Target, caspase recruitment domain-containing protein 17 isoform X1 from Colubridae: MADKKLGEVRTEFIKRVNKTIIKQLLDELLCVGIMSDEEVEEVNVTDKTQDQARILIDNVRKKGPEASRRFIVFLLDRNAFLAEQLDLQAFTAVMLNLLGSACQKFRKSLT

Starting nanobody (VHH), numbered sequentially like the target: QVQLVESGGGLVQPGRSLRLSCAASGYILSLRLVAWYRQAPGKQRELVASIGPDGETQYADSVKGRFTISRDNGKNTVYLQMNSLKPEDTAVYYCNVPVLPYWGQGTQVTVSS

Predicted complex (target, then binder):
Amino acid sequence: MADKKLGEVRTEFIKRVNKTIIKQLLDELLCVGIMSDEEVEEVNVTDKTQDQARILIDNVRKKGPEASRRFIVFLLDRNAFLAEQLDLQAFTAVMLNLLGSACQKFRKSLT
Amino acid sequence: QVQLVESGGGLVQPGRSLRLSCAASGYILSLRLVAWYRQAPGKQRELVASIGPDGETQYADSVKGRFTISRDNGKNTVYLQMNSLKPEDTAVYYCNVPVLPYWGQGTQVTVSS
Repeated sequence: MADKKLGEVRTEFIKRVNKTIIKQLLDELLCVGIMSDEEVEEVNVTDKTQDQARILIDNVRKKGPEASRRFIVFLLDRNAFLAEQLDLQAFTAVMLNLLGSACQKFRKSLT
Repeated sequence: QVQLVESGGGLVQPGRSLRLSCAASGYILSLRLVAWYRQAPGKQRELVASIGPDGETQYADSVKGRFTISRDNGKNTVYLQMNSLKPEDTAVYYCNVPVLPYWGQGTQVTVSS
């Protein structure tokens, strides 16, 4: 289950992530409706990167397996080295049907 | 259907260069992160370089400064320019779109005197 996988990698994600990845994740999660404007602002007003990471990954993890799958897919698409360090490719190979709903921005840029 | 085809491998002497290509059909590579991996005999596959949809690149420490990943959107192709090749670079090189994933058959690079 993707939410269990996020729980497993939580500590390593918090240690390794940077603000650029956090901002990109927030933009994507807001776009697909997983996080609200209020939830994104809670992260944005937090000063330390590691605290932002905690708020972000816990918010997504608590929303269940589909939200957590979208988080993992986004990381694979933006930072392969981080995804490798978190062993996310092995998880995705098992979870073959993750490419359901996509953000309309991604679909428009495909056309 | 999506196909990725690697090419450009070969046998070269240390210090020489090779340029690998990853050509896609049935998929637009510029929309996703594309990565090069390599696997030497008896070793686990390792991530070598990646290029994101925004054009940002990352490299393994062992190849930084020697390898360059690039994308030609007009040809739907991702390249790996490998300069100053060492015997340690000998491996089968694969391109992959990690989100999907799709793996090609790979291209052999052998660096030997």

All structures and outcomes here were computed, so every statement about binding is a prediction and not an experimental measurement.

## Mutant 1: D54L

Binder D54, in CDR2, only grazed target Q24 and R78. Replacing it with leucine made no appreciable difference in silico, and the starting design remained the template. L54 made marginal contact with R78 alone. The position probably lay too far out in this pose for either charge or hydrophobic bulk to matter.

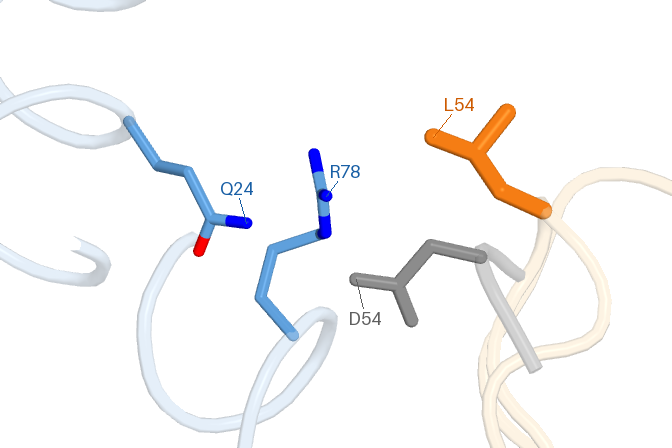
D54L near target Q24 and R78, with the old side chain in gray, the new one in orange and target residues in blue. In every panel, a dashed line is a polar contact in that particular model; only those that persist from model to model count as bonds in the text.

## Mutant 2: R32S/P53S

Binder R32, in CDR1, formed a salt bridge with target D77, while P53, in CDR2, brushed D77 and R78. The double mutant performed about as well as the template in silico and was not kept. S32 scarcely reached D77, and S53 had no persistent contact. Either the salt bridge contributed little at this stage or the second mutation offset its loss.

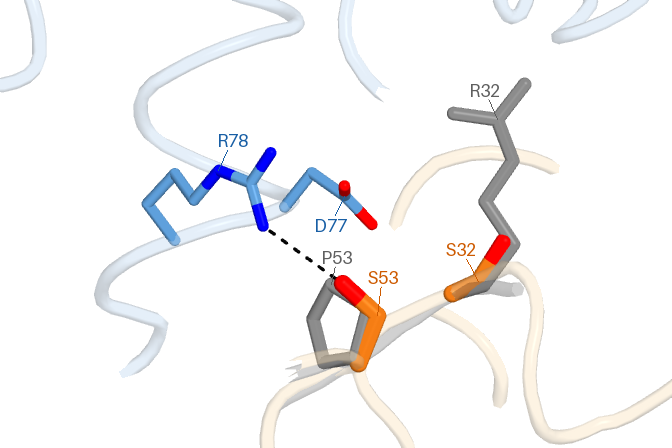
R32S/P53S near target D77 and R78, with the old binder superposed on the new pose.

## Mutant 3: L33F/S50G

Binder L33, in CDR1, made a backbone hydrogen bond to target D77 and packed against D77, R78, N79 and A80. S50, in CDR2, lightly touched target A80 and F81. The pair was predicted to destabilize the complex and was dropped.

F33 kept the hydrogen bond but packed against only D77 and A80. G50 had no lasting contact, and binder Q58 lost its hydrogen bond to target N79. The rigid ring may have fitted this stretch less closely than leucine.

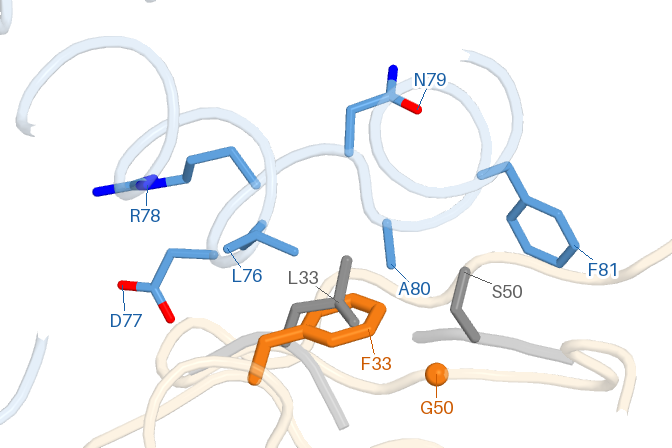
L33F/S50G beside target residues L76 through F81.

## Mutant 4: L33F

Here the leucine lying against target D77 through A80 was changed alone. The mutant underperformed severely in silico, and the template stood. No reliable pose emerged, so new contacts could not be assigned. Phenylalanine was evidently enough to do the predicted damage, and G50 may have softened it in the previous mutant by making room.

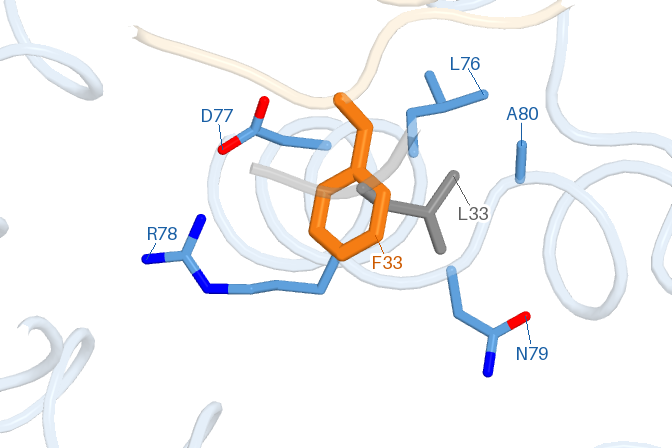
L33F beside target residues L76 through A80.

## Mutant 5: L33Y/D54S/Y59P/P98F

Along with L33 and the peripheral D54, this mutant changed binder Y59, which skimmed target F81, and CDR3 residue P98, which packed against target Q89. It was predicted to destabilize the complex greatly and was discarded. The model gave no dependable pose. Another ring at 33 was a plausible cause, although adding one proline and removing another could also have disturbed the backbone.

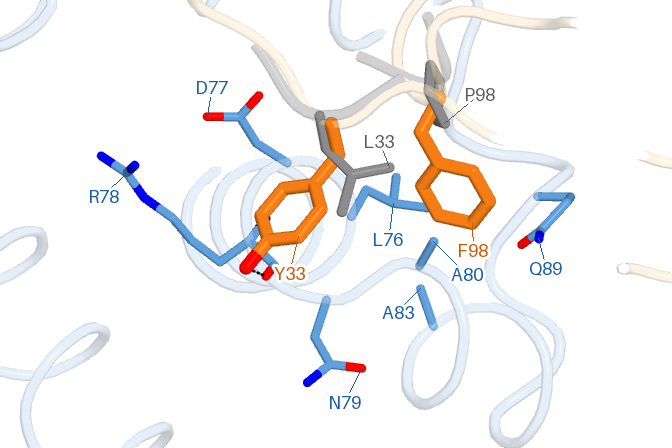
L33Y and P98F with target L76 through A80, A83 and Q89.

## Mutant 6: P53R

Binder P53 had only a glancing contact with target D77 and R78. With arginine in its place, the design outperformed the template in silico and became the new template.

R53 formed salt bridges with both target E28 and D77. Reaching two carboxylates with one long, positive side chain apparently outweighed the nearby like charges of target R78 and R107. It also came at the cost of binder Y37's hydrogen bond to target Q89 and binder A60's packing on target F81. Serine here had reached nothing, suggesting that removing proline was not the main benefit.

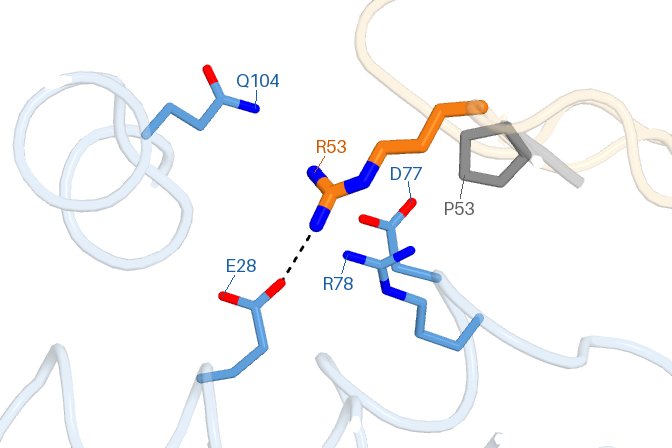
P53R among target E28, D77, R78 and Q104.

## Mutant 7: R32Y/Y59R

In the new template, binder R32 paired with target D77 and rested against target L99, while Y59 still just touched target F81. This mutant underperformed in silico and was set aside.

Y32 preserved the L99 packing but not the salt bridge, and R59 remained marginal. Binder P101 gained packing on target T92, and R53 was no longer close to target R107. Losing the charge pair was the likeliest cost, though the two mutations were not separated.

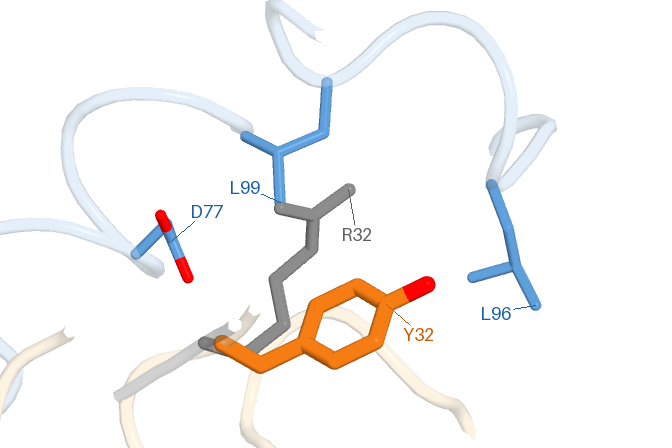
R32Y with target D77, L96 and L99.

## Mutant 8: V99A/P101G

Both mutations lay in CDR3, where binder V99 packed against target L76, D77 and L99, and P101 had no consistent contact. Together they were predicted to stabilize the complex, and both were carried forward.

A99 still packed against D77 and gained a backbone-to-backbone hydrogen bond with target A93, while G101 grazed target T92. Binder L100 now packed on target L99, binder Y37 hydrogen-bonded to target E84, and R53 lost its proximity to target R107. A smaller side chain and a more flexible backbone may have let the loop settle closer, but neither mutation could be credited alone.

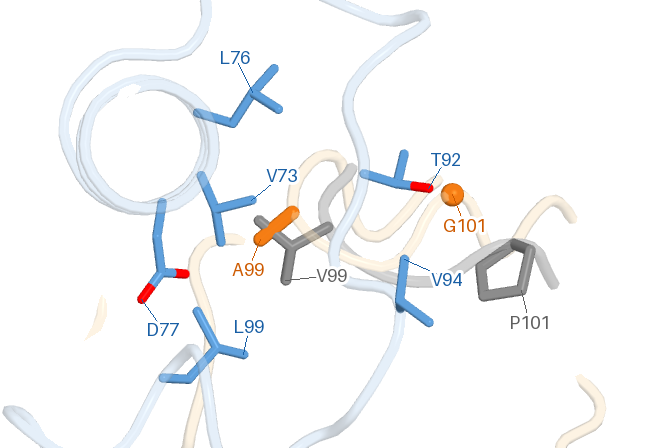
V99A/P101G with target V73, L76, D77, T92, V94 and L99.

## Mutant 9: L31Q/R32F/S50L/L100A

Binder L31 made slight contact with target D77, as did S50 with target A80 and F81. R32 held the D77 salt bridge and touched target L99, and binder L100 packed against target L96 and L99. The mutant fell far short of the template in silico and was rejected. It could not be placed with confidence. Removing a charge pair and a hydrophobic contact together may have been too costly, and L50 could have added crowding.

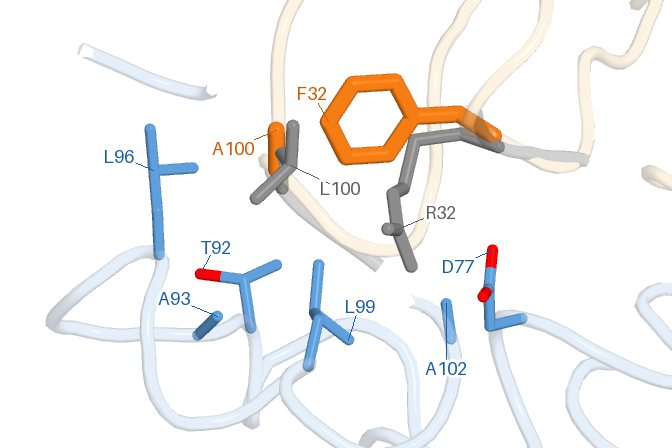
R32F and L100A, superposed on the earlier pose, with target D77, T92, A93, L96, L99 and A102.

## Mutant 10: L33N/R53Y/E56R/A99Y

Binder L33, R53 and A99 all contacted target D77. L33 also packed against target R78 and A80, R53 bridged to E28, and A99 bonded to the A93 backbone. Binder E56 merely brushed target Q24. A large destabilization of the complex was predicted, so the template was retained. With no trustworthy pose, the cause remained uncertain, but the mutant had made 33 polar, 53 neutral and 99 bulky all at once.

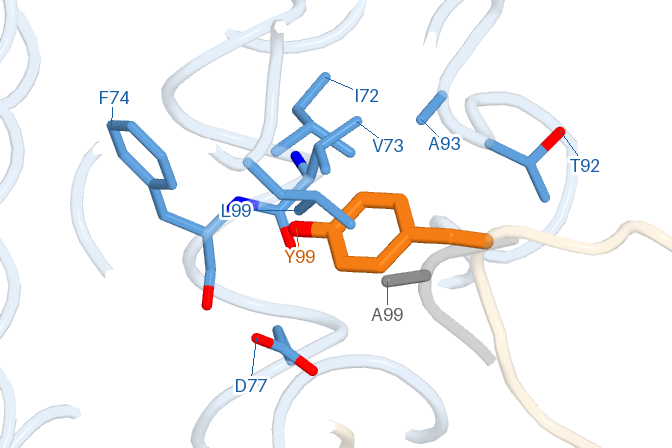
A99Y, superposed on the earlier pose, with target I72, V73, F74, D77, T92, A93 and L99.

## Mutant 11: I28D/L31I/G52S/Y102F

Binder I28 (CDR1) and G52 (CDR2) had no sustained target contact. L31 grazed target D77, and Y102 (CDR3) grazed target L96. The mutant outperformed the template in silico, and all four mutations were adopted.

The clear local change was that F102 packed against L96, a natural partner for a nonpolar ring. D28 and S52 made no lasting contact, and I31 stayed marginal. These contacts explained little, and effects on loop shape were also possible.

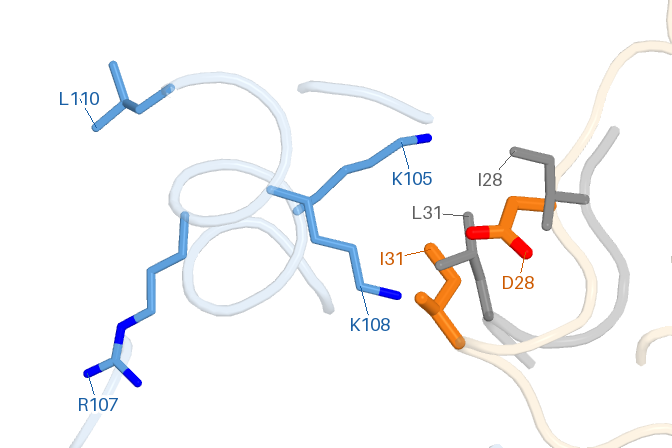
L31I and I28D with target K105, R107, K108 and L110.

## Mutant 12: F102L

Binder F102 packed against target L96. Leucine left the predicted stability of the complex essentially unchanged, and the template kept F102. L102 had no persistent target contact, which suggested that this packing was dispensable and probably did not account for the preceding gain by itself.

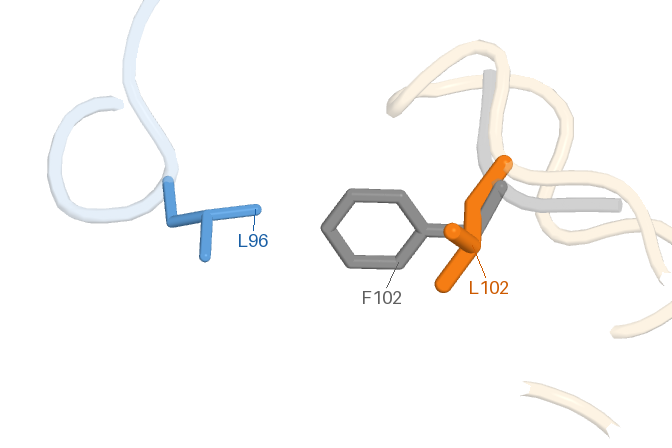
F102L beside target L96.

## Mutant 13: R32E/R53Q/D54T/Y59G

In this template, binder R32 and R53 both paired with target D77. R53 also bridged to target E28 and hydrogen-bonded to Q104, binder D54 now formed a salt bridge with target R78, and Y59 skimmed target F81. The mutant underperformed by a wide margin in silico and was not kept.

E32 put a negative charge next to D77, Q53 offered only hydrogen bonds to D77 and its backbone, and T54 lost contact. G59 remained marginal, and L33 gained packing on target N79. Exchanging all those salt bridges for neutral bonds and a repulsion probably drove the decline.

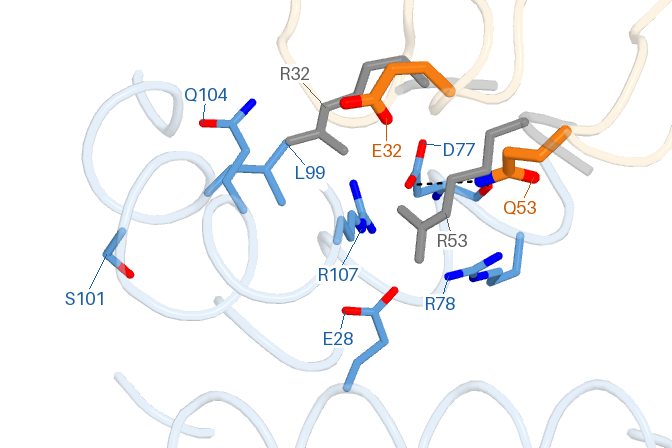
R53Q and R32E with target E28, D77, R78, L99, S101, Q104 and R107.

## Mutant 14: R32L/R53E/D54Q/L100I

The same three charged binder residues, paired with target E28, D77 and R78, were changed along with L100, which packed against target L96. The combination was predicted to destabilize the complex, leaving the template in place.

L32 scarcely touched D77, Q54 lost contact, and I100 kept the L96 packing. E53 lay near the like-charged D77 but formed salt bridges with target R78 and K105, also packing against K105. These alternative partners may explain why the loss was smaller than in the previous mutant.

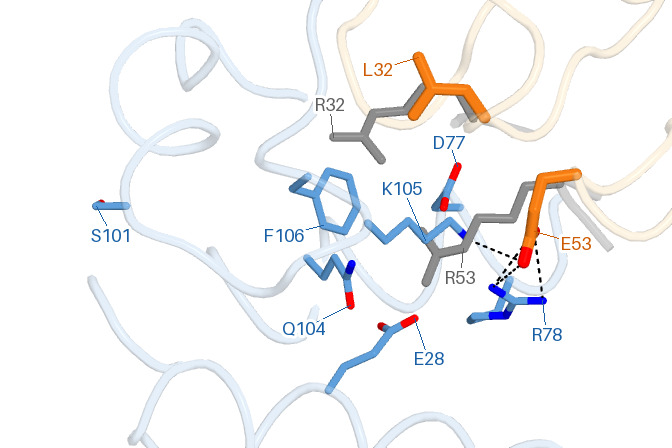
R53E and R32L with target E28, D77, R78, S101, Q104, K105 and F106.

## Mutant 15: S30G/R32H/A99P/F102W

Binder S30, in CDR1, had no regular contact, and R32 paired with target D77. A99 packed against D77 and bonded to the target A93 backbone, while F102 lay on target L96. In silico, the mutant underperformed the template and was dropped.

H32 hydrogen-bonded to D77 and packed against target L99. P99 kept alanine's contacts and added target L76, W102 stayed on L96, and G30 touched nothing consistently. Binder Y37 gained a hydrogen bond to target Q89. With so much preserved, trading the salt bridge for a hydrogen bond was a plausible, though unisolated, cause.

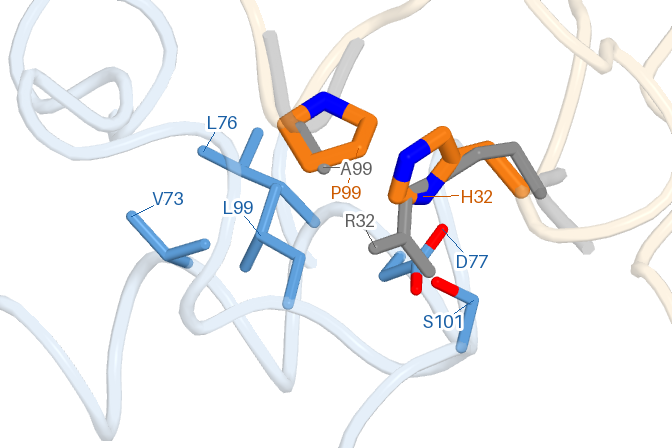
A99P and R32H with target V73, L76, D77, L99 and S101.

## Mutant 16: L33Y

Binder L33 made its backbone hydrogen bond to target D77 and packed against D77, R78 and A80. Tyrosine was predicted to destabilize the complex severely and was rejected.

Y33 kept those contacts, adding packing on target N79 and a hydrogen bond to the A80 backbone, and binder Q58 bonded to N79. However, binder L47 lost its packing on target E84, and D54 lost its salt bridge with target R78. The ring may have nudged the binder out of its preferred seating, although the contacts only partly explained so large a drop.

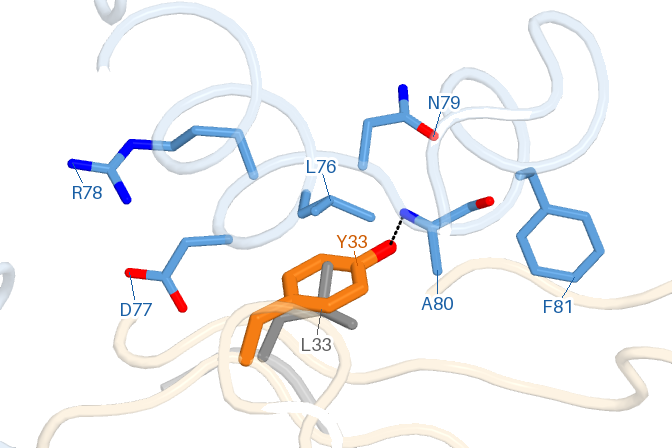
L33Y beside target residues L76 through F81.

## What the predictions favor

The best design was mutant 11, carrying I28D/L31I/G52S/P53R/V99A/P101G/Y102F. It far outperformed the starting nanobody in silico, with a confidently modelled interface.

Final sequence: QVQLVESGGGLVQPGRSLRLSCAASGYDLSIRLVAWYRQAPGKQRELVASISRDGETQYADSVKGRFTISRDNGKNTVYLQMNSLKPEDTAVYYCNVPALGFWGQGTQVTVSS

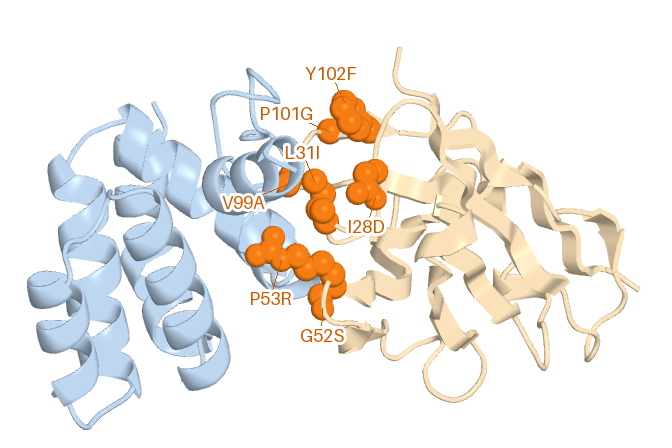
The final complex, with the target in pale blue, the binder in pale orange and side chains that differ from the start as orange spheres.

The modelled interface centered on target D77, contacted by binder R32, L33, R53 and A99. The predictions most clearly favored arginine at 53, long and positive enough to reach both E28 and D77, and leucine at 33, fitted against target D77, R78 and A80. R32 also appeared worth keeping: every replacement after P53R underperformed, though always alongside other mutations, and an earlier one was neutral. Binder D54 complemented target R78 in the final pose, having been dispensable at the start.

In CDR3, the predictions favored the small A99/G101 pair, with a backbone bond to target A93, flanked by nonpolar P98 on target L76 and L100 on target L96. F102 also met L96, but leucine served about as well. Binder L47, S50 and Q58 covered target F81, and Y37 bonded to target E84, although none was tested alone.

The predictions argued against aromatic rings at 33, even when they added contacts, and against designs that removed both arginines or placed a negative charge beside target D77.